# A helical minibinder for a phage tail terminator-like protein

The target was a phage tail terminator-like protein from Endozoicomonadaceae, or possibly one domain of it. Its binding site combined a surface of strands with neighbouring loops and a helical stretch near the C terminus.

Target sequence: MLSPVISALNQHLTGLDIGLPIAWENITPPDVSGSWLAVFFVPADTVGSTLGDTGLDQTTGFFQIDINAPIGGGWAELCKHSDYIQRSFRIGKQLIYDGHSVYITSSSRTGARVESGWYRQTVTINWLSYNRRDGLPGEFYQPAVTIDDTANSLLPDIFN

Starting binder, with 83 residues in a four-helix fold: NNDDDKGTKEFIKILKIMVKSPSPEEQEKHFNKLIDIINDVDFSKDYLKKMRKIAKKLQKKTKNPFVKMFLKIVILALEDKLN

Backbone model:
Amino acid sequence: MLSPVISALNQHLTGLDIGLPIAWENITPPDVSGSWLAVFFVPADTVGSTLGDTGLDQTTGFFQIDINAPIGGGWAELCKHSDYIQRSFRIGKQLIYDGHSVYITSSSRTGARVESGWYRQTVTINWLSYNRRDGLPGEFYQPAVTIDDTANSLLPDIFN
Amino acid sequence: NNDDDKGTKEFIKILKIMVKSPSPEEQEKHFNKLIDIINDVDFSKDYLKKMRKIAKKLQKKTKNPFVKMFLKIVILALEDKLN
């Protein structure tokens, strides 16, 4: 189920209120002379899991954000936008859309480069998603693992 | 320091609750608290390494696929703070 994942990521980016025009994938880019963003959604892998009678799929992929600046204007503002975007998609961040959870698992950025007439830096956000099944109680719950023994055995190490 | 000790105790407390939670909704709620603790508290690298050690051992031991997934992400967040 990919549509809610796209929506969760796009809503979070829009909600950052960066103040730059955004060219969404397969949408005519804005006609601007200043800085702007281009966004691409790339699913990479789908791993099935058994979570009750229907199961629950787990998918991964990345969300690519190109930050484009005019050539010759320096790089400080571009790097500021890249920094803010990466901080706002921090590892472990949960995004929710229509009952679907998306988790940020890593991010990276390219070096800035001139490409197609723009000074560009790409931030890549890796994500993981799964579907929650409405009305499914804990049927996917595995037999209990004795977790107290593991945590208790490690507690002295933390406090010694 | 005092913030490290308090934060570590809270992290371990929430971690134990998460791995014992009976549903993915409850597991996710506590997972989100763990991520907040990792990001909001300025842990020493020694405490981060200890927290990572516990999370890795629990991840290896649990058979619950959602708890495994949440612990993987917790470990990634701890490793990011260590690098």
């Amino acid at each position: 189920m990919l549509s809610p994942v796209i929506s969760a990521l796009n809503q979070h980016l829009t909600g950052l209120d960066i103040g730059l025009p955004i060219a969404w994938e397969n949408i005519t880019p804005p006609d601007v002379s200043g800085s702007w963003l281009a966004v691409f959604f790339v699913p990479a892998d789908t791993v099935g899991s058994t979570l009750g009678d229907t199961g629950l799929d787990q998918t991964t992929g990345f969300f690519q954000i190109d930050i484009n600046a005019p050539i010759g204007g320096g790089w400080a503002e571009l790097c500021k936008h890249s920094d803010y975007i990466q901080r706002s998609f921090r590892i472990g961040k949960q995004l929710i859309y229509d009952g679907h959870s998306v988790y940020i698992t890593s991010s990276s950025r390219t070096g800035a480069r001139v490409e197609s007439g723009w000074y560009r830096q790409t931030v890549t956000i890796n994500w993981l998603s799964y579907n929650r099944r409405d009305g499914l109680p804990g049927e996917f719950y595995q037999p209990a693992v004795t977790i107290d023994d593991t945590a208790n055995s490690l507690l002295p190490d933390i406090f010694n | 320091n005092n913030d490290d000790d308090k934060g570590t105790k809270e992290f371990i407390k929430i971690l134990k609750i998460m791995v014992k939670s009976p549903s993915p909704e409850e597991q996710e709620k506590h997972f989100n608290k763990l991520i907040d603790i990792i990001n909001d508290v300025d842990f020493s690298k020694d405490y981060l390494k200890k927290m990572r050690k516990i999370a890795k051992k629990l991840q290896k031991k649990t058979k619950n696929p959602f708890v495994k997934m949440f612990l993987k992400i917790v470990i990634l967040a701890l490793e990011d703070k260590l690098n």

In the starting model, binder helices 2 and 4 lay across the strands around target Gln94 and Tyr103, while helices 1 and 3 held the target segment from Ile147 to Phe159. All structures and changes in binding were predicted by computation, and none was confirmed by measurement. Each variant was built on, and compared with, the best design so far, called the parent.

## Helices 2 and 4 on the strands

In E28F/P65T, the replaced glutamate had hydrogen-bonded to target Gln94, Ser101 and Tyr103, and the proline had grazed target Leu51. Predicted binding deteriorated sharply. No reliable complex emerged, plausibly because phenylalanine cannot supply those hydrogen bonds, although Thr65 may have contributed.

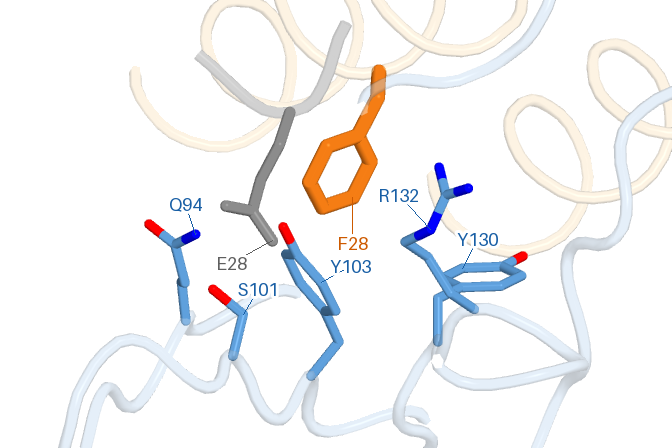
E28F near target Gln94, Ser101 and Tyr103, with the old side chain gray, the new one orange and target residues blue. Only one of the repeated predictions is pictured each time, with dashes for its possible hydrogen bonds; the text counts only contacts that most of the models share.

E28D/A77Q shortened the same glutamate and enlarged an alanine that just reached target Ile91. The pair was predicted to make the binder far inferior to the parent, and its placement became uncertain. Aspartate keeps the charge but may lack the reach; alternatively, the glutamine may have crowded the interface.

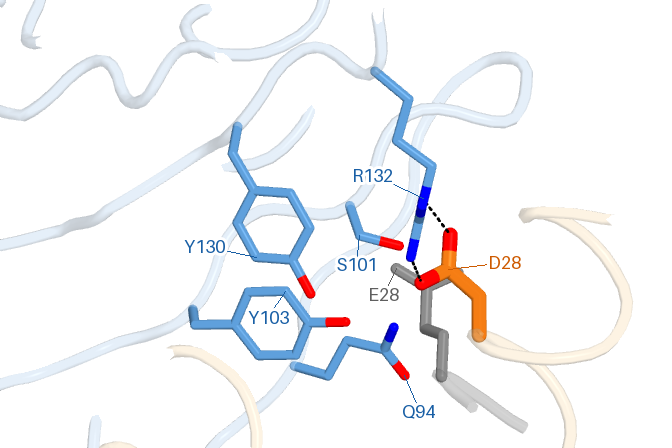
E28D beside target Gln94, Ser101 and Tyr103.

Y47I/M69W/D80L replaced a tyrosine brushing target Ile158, a methionine against target Leu128 and Tyr130, and an aspartate against target Ile91. The computed affinity trailed the parent's by a wide margin. No dependable contacts could be read, but a rigid indole may fit poorly where flexible methionine had lain.

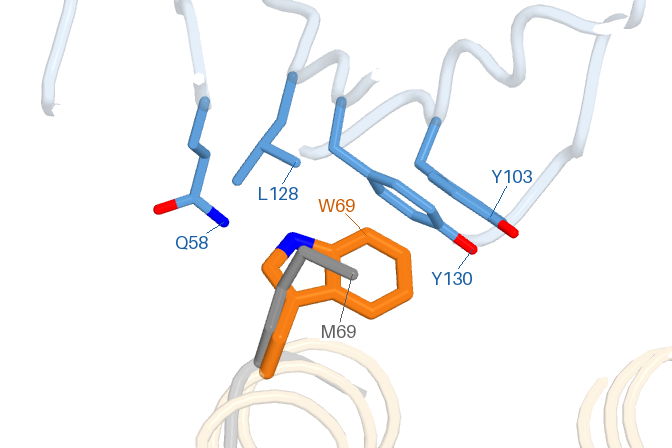
M69W, laid onto the parent's pose, near target Leu128 and Tyr130.

P24A/E28M/M69E changed a proline resting on target Phe140, along with the hydrogen-bonding Glu28 and the same methionine. Binding would probably be severely compromised, and the binder found no convincing position. Polar character had been removed from a polar patch and charge added beside target Leu128, either of which could be costly.

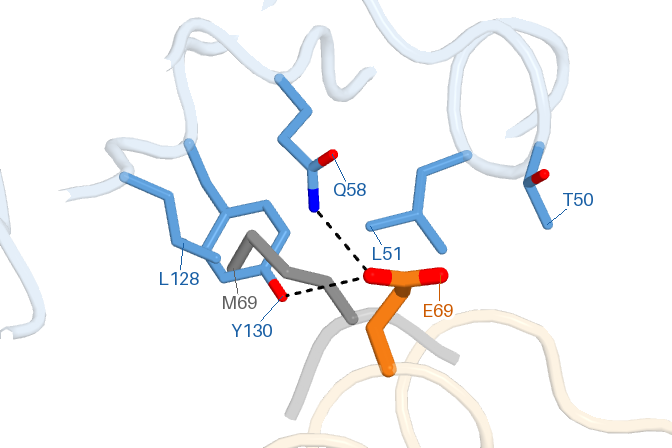
M69E near target Leu51, Leu128 and Tyr130.

K16L/F31T/T62V altered residues touching target Ala151, Tyr103 and, faintly, Val145, respectively. Predicted affinity was greatly diminished. The binder shifted: Leu16 skimmed target Asn152 and Leu155, Thr31 hydrogen-bonded to target Gln94, and Glu28 lost its bonds to target Gln94 and Tyr103. The ring at position 31 may have helped hold helix 2 in register.

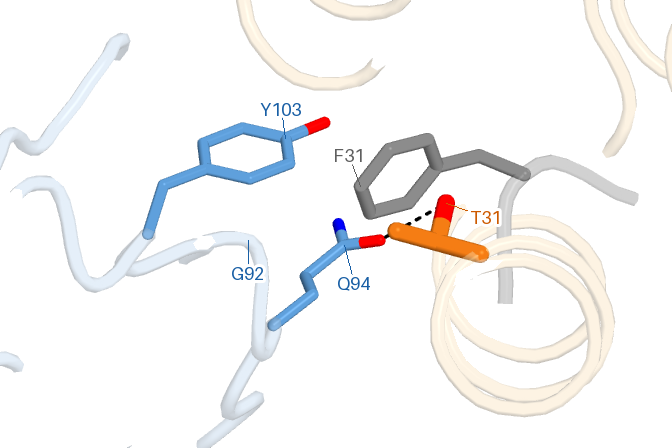
F31T with target Gly92, Gln94 and Tyr103.

P24K alone replaced the helix 2 proline that lay on target Phe140. Modelled binding deteriorated. The lysine found no lasting partner, and binder Phe66 also lost contact with Phe140, suggesting that this corner prefers nonpolar packing to a mobile charge.

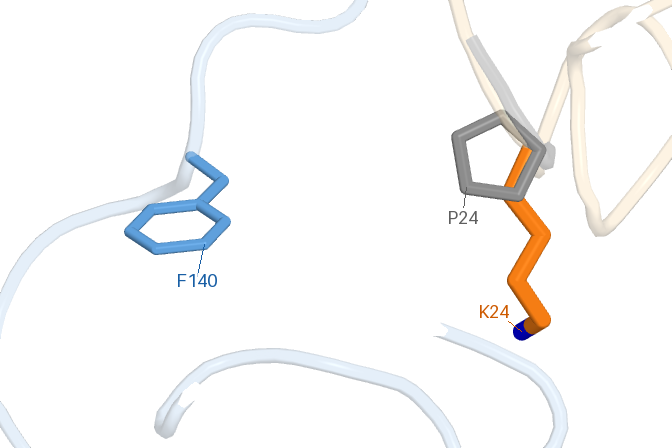
P24K beside target Phe140.

## Around target Tyr103

In K9F/F31D/N32I, the old lysine had touched target Phe159, the phenylalanine had covered target Tyr103, and the asparagine had hydrogen-bonded to target Gln94. The variant was predicted to be far inferior to the parent and gave no trustworthy complex. Burying a carboxylate and removing a hydrogen bond were both possible causes.

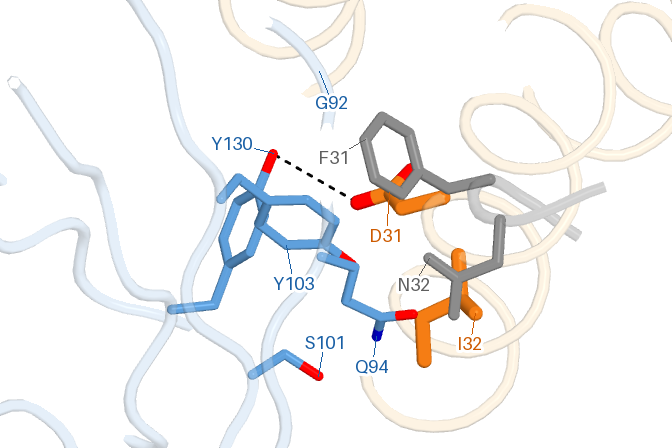
F31D and N32I near target Gly92, Gln94 and Tyr103.

F66Y/F70R/D80G changed helix 4, where Phe66 met target Leu56, Tyr130 and Phe140, Phe70 met target Tyr103, and Asp80 met target Ile91. The expected affinity fell far short of the parent's. The arrangement was unresolved; arginine may have been hard to bury, and glycine may have loosened the helix.

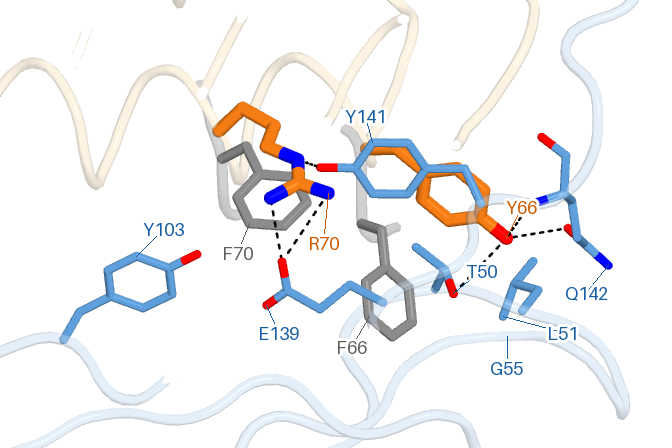
F66Y and F70R with target Leu51, Tyr103 and Tyr141.

F31L/Y47N/L76E replaced one ring on target Tyr103, the tyrosine near target Ile158, and a leucine lightly touching target Ile91 and Thr105. Binding would probably be badly compromised. Without a credible model of the complex, the loss of aromatic packing at position 31 remained only one candidate explanation.

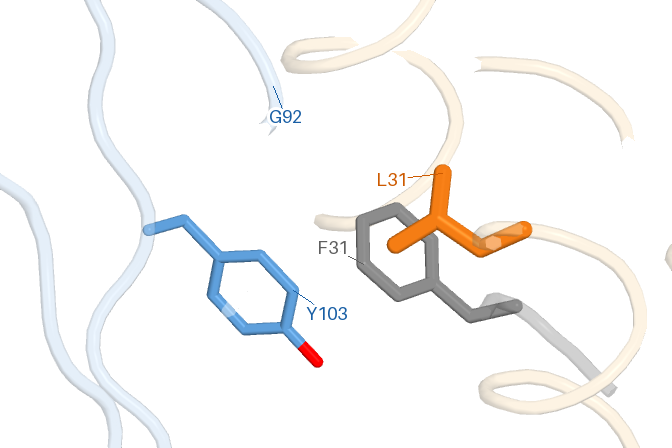
F31L beside target Gly92 and Tyr103.

F70H exchanged only the helix 4 phenylalanine lying against target Tyr103. Predicted affinity improved, and this variant became the parent. His70 kept the packing and added a hydrogen bond to Tyr103, which binder Met69 now touched as well. A compact polar ring probably suited a tyrosine, which offers both an aromatic face and a hydroxyl.

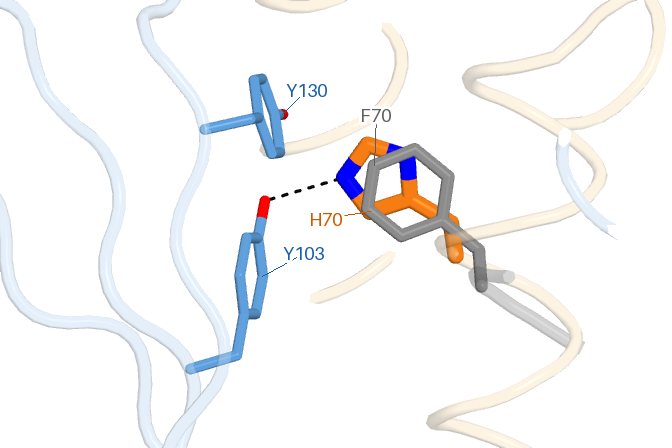
F70H with target Tyr103 and Tyr130.

## Helix 3 and the flanks of the site

In the new parent, Glu28 hydrogen-bonded to target Gln94, Ser101 and Tyr130 and formed a salt bridge with target Arg132, while Ile54 lay against target Leu154 and Ile158. After E28Q/I54W, computed binding deteriorated greatly. The binder moved, Gln28 kept only the Ser101 bond among those polar links, and Trp54 settled on target Leu155 and Pro156. Lost charge, added bulk or both could have been responsible.

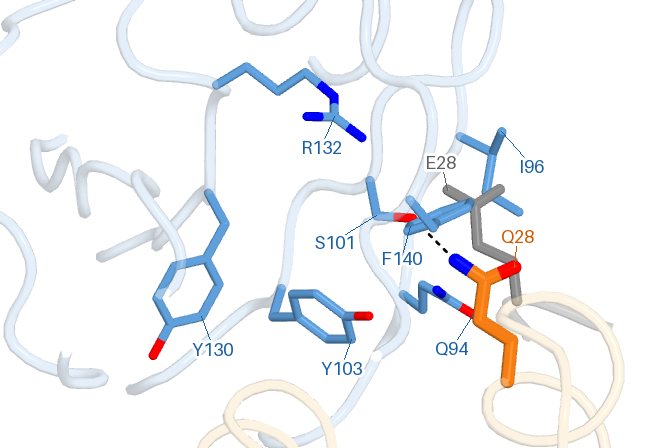
E28Q among target Gln94, Ser101, Tyr130 and Arg132.

K57M replaced a helix 3 lysine lying along target Thr150 and Leu154. The binder was predicted to be on par with the parent, which was kept. Methionine touched the same residues, so the lysine's hydrocarbon stem probably mattered more than its charge.

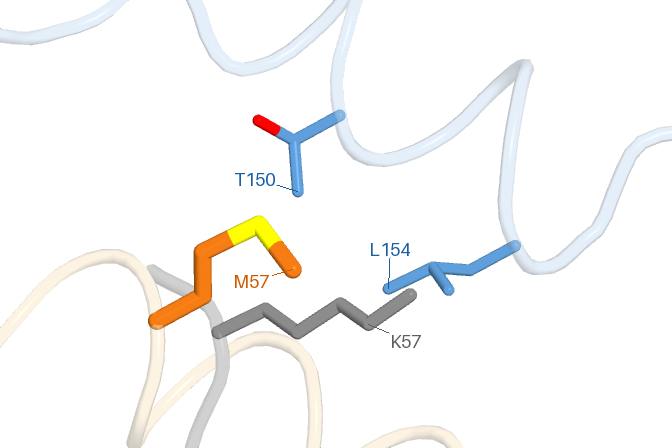
K57M against target Thr150 and Leu154.

E26I/K72M changed a glutamate with no stable target partner and a lysine against target Leu51. The modelled affinity roughly equalled the parent's, and neither replacement was retained. Met72 preserved the Leu51 contact, while gains and losses elsewhere apparently cancelled.

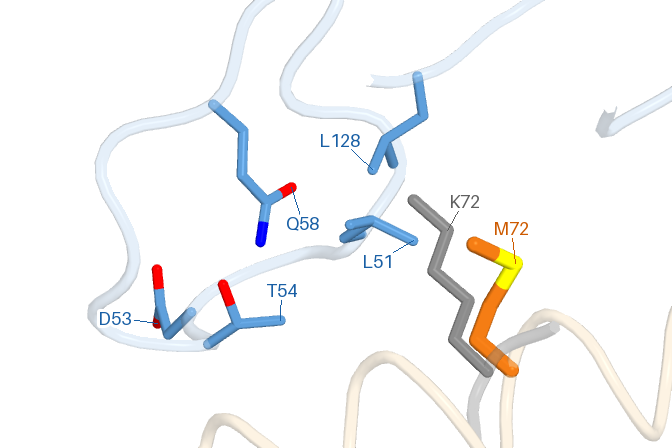
K72M near target Leu51 and Thr54.

S23A/Q59E/I73L replaced a loop serine touching target Tyr141, a helix 3 glutamine without a persistent contact, and an isoleucine on target Tyr103. Binding would probably be heavily compromised. The binder could not be placed with confidence; side-chain shape at position 73 may matter, but the contacts did not identify a cause.

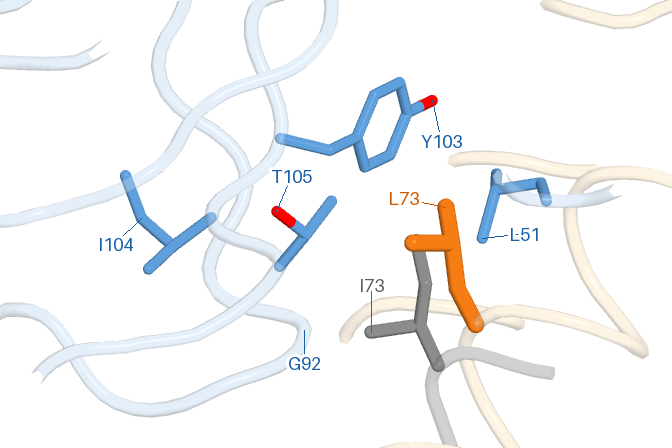
I73L near target Tyr103 and Thr105.

## Along helix 2, between target Arg90 and Arg132

E26K/F31Y reversed the charge of the unpartnered Glu26 and added a hydroxyl to the ring against target Gly92 and Tyr103. Predicted affinity improved, and both replacements were carried forward. Tyr31 retained the packing and hydrogen-bonded to the Gly92 backbone, a likely source of the gain. Lys26 had no stable contact, but neighbouring binder Glu25 now touched target Arg132, so an indirect contribution remained possible.

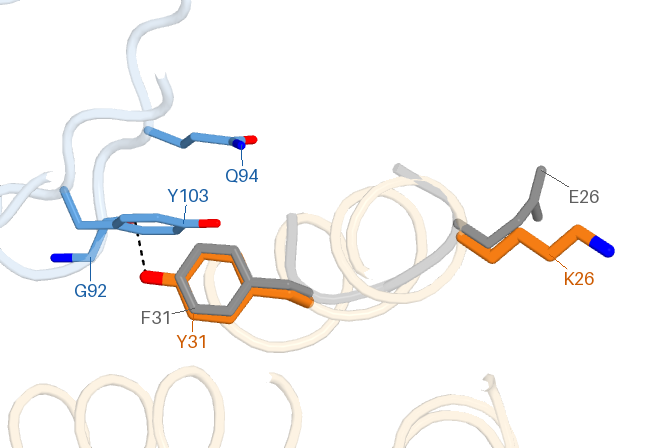
F31Y and E26K with target Gly92, Gln94 and Tyr103.

E28Y/N39I replaced the glutamate linking target Gln94, Ser101, Tyr130 and Arg132, and an asparagine against target Arg90. Binding deteriorated steeply in the prediction. In a shifted complex, Ile39 still touched Arg90, but Tyr28 merely leaned on Gln94. Loss of the polar network was the likelier cause.

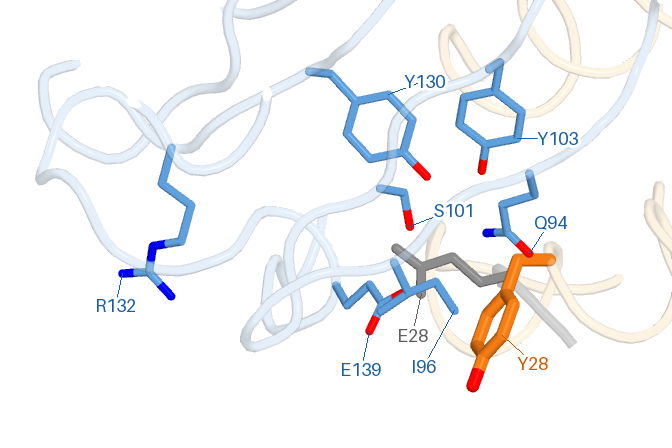
E28Y among target Gln94, Ser101, Tyr130 and Arg132.

N39D/H70V changed that asparagine and the histidine bonded to target Tyr103. The pair left predicted binding level with the parent's and was not adopted. Asp39 gained a salt bridge to target Arg90, whereas Val70 scarcely reached Tyr103. One interaction may have compensated for the other.

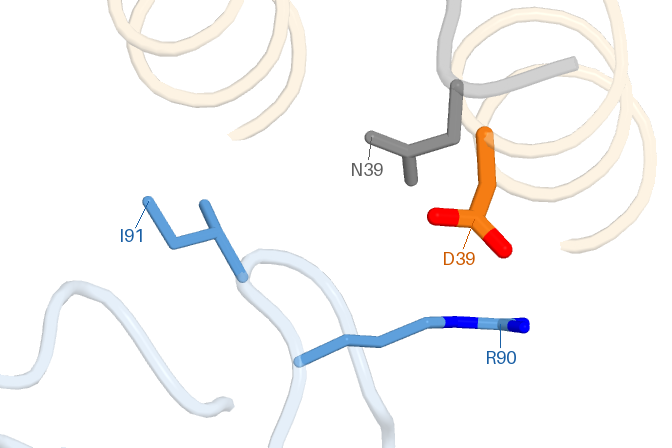
N39D beside target Arg90 and Ile91.

P24L/N39Y/L76N replaced residues that, in this parent, touched target Tyr130, Arg90 and Thr105, respectively. The computed affinity exceeded the parent's, and all three were kept. Leu24 spread across target Tyr130, Arg132, Gly135 and Phe140. Tyr39 stayed against target Arg90 and hydrogen-bonded to the backbone of target Ile91, while Asn76 bonded to that of target Thr105. Broader packing and new backbone bonds probably helped, though their shares could not be separated.

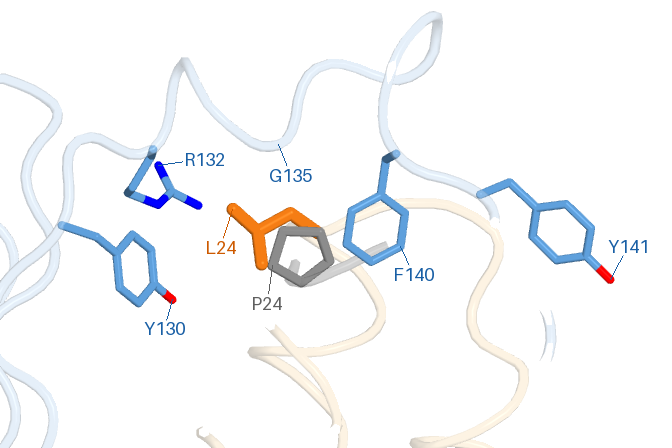
P24L with target Tyr130, Arg132, Gly135 and Phe140.

## The interface as a whole

The best design carried P24L/E26K/F31Y/N39Y/F70H/L76N. Its interface was modelled with confidence, and it was predicted to bind far better than the starting binder.

Final sequence: NNDDDKGTKEFIKILKIMVKSPSLEKQEKHYNKLIDIIYDVDFSKDYLKKMRKIAKKLQKKTKNPFVKMHLKIVINALEDKLN

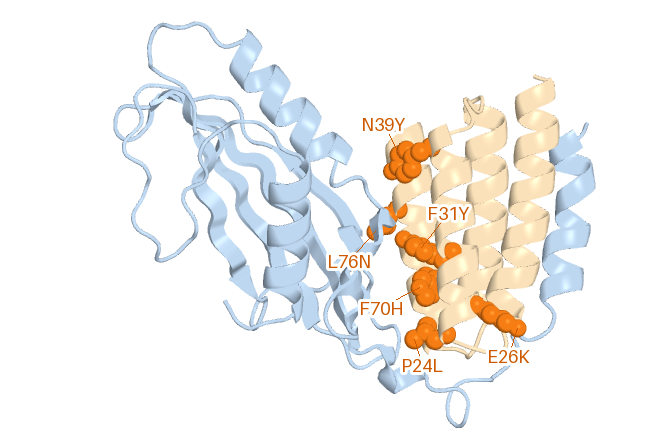
The final complex, with the target pale blue, the binder pale orange and side chains that differ from the start as orange spheres.

The predictions favored a binder that surrounded target Tyr103 with Tyr31, His70 and Ile73, the two rings combining packing with hydrogen bonds. Valine at position 70 was tolerated alongside Asp39. Glutamate at binder position 28 appeared to supply the charge and reach needed for target Gln94, Ser101, Tyr130 and Arg132. Every variant that replaced it fared far worse, although none changed it alone.

Around this centre, the models favored nonpolar binder side chains at positions 24, 66 and 69, and groups able to bond to the target backbone at 39 and 76. Binder Ile12, Val19, Ile54 and Leu58 provided nonpolar packing for the target's C-terminal stretch, while positions 57 and 72 accepted either lysine or methionine. The predictions argued against lysine at 24 and, on the weaker evidence of combined replacements, against losing the ring at 31, placing charges at 31, 69 or 70, or introducing tryptophan at 54 or 69.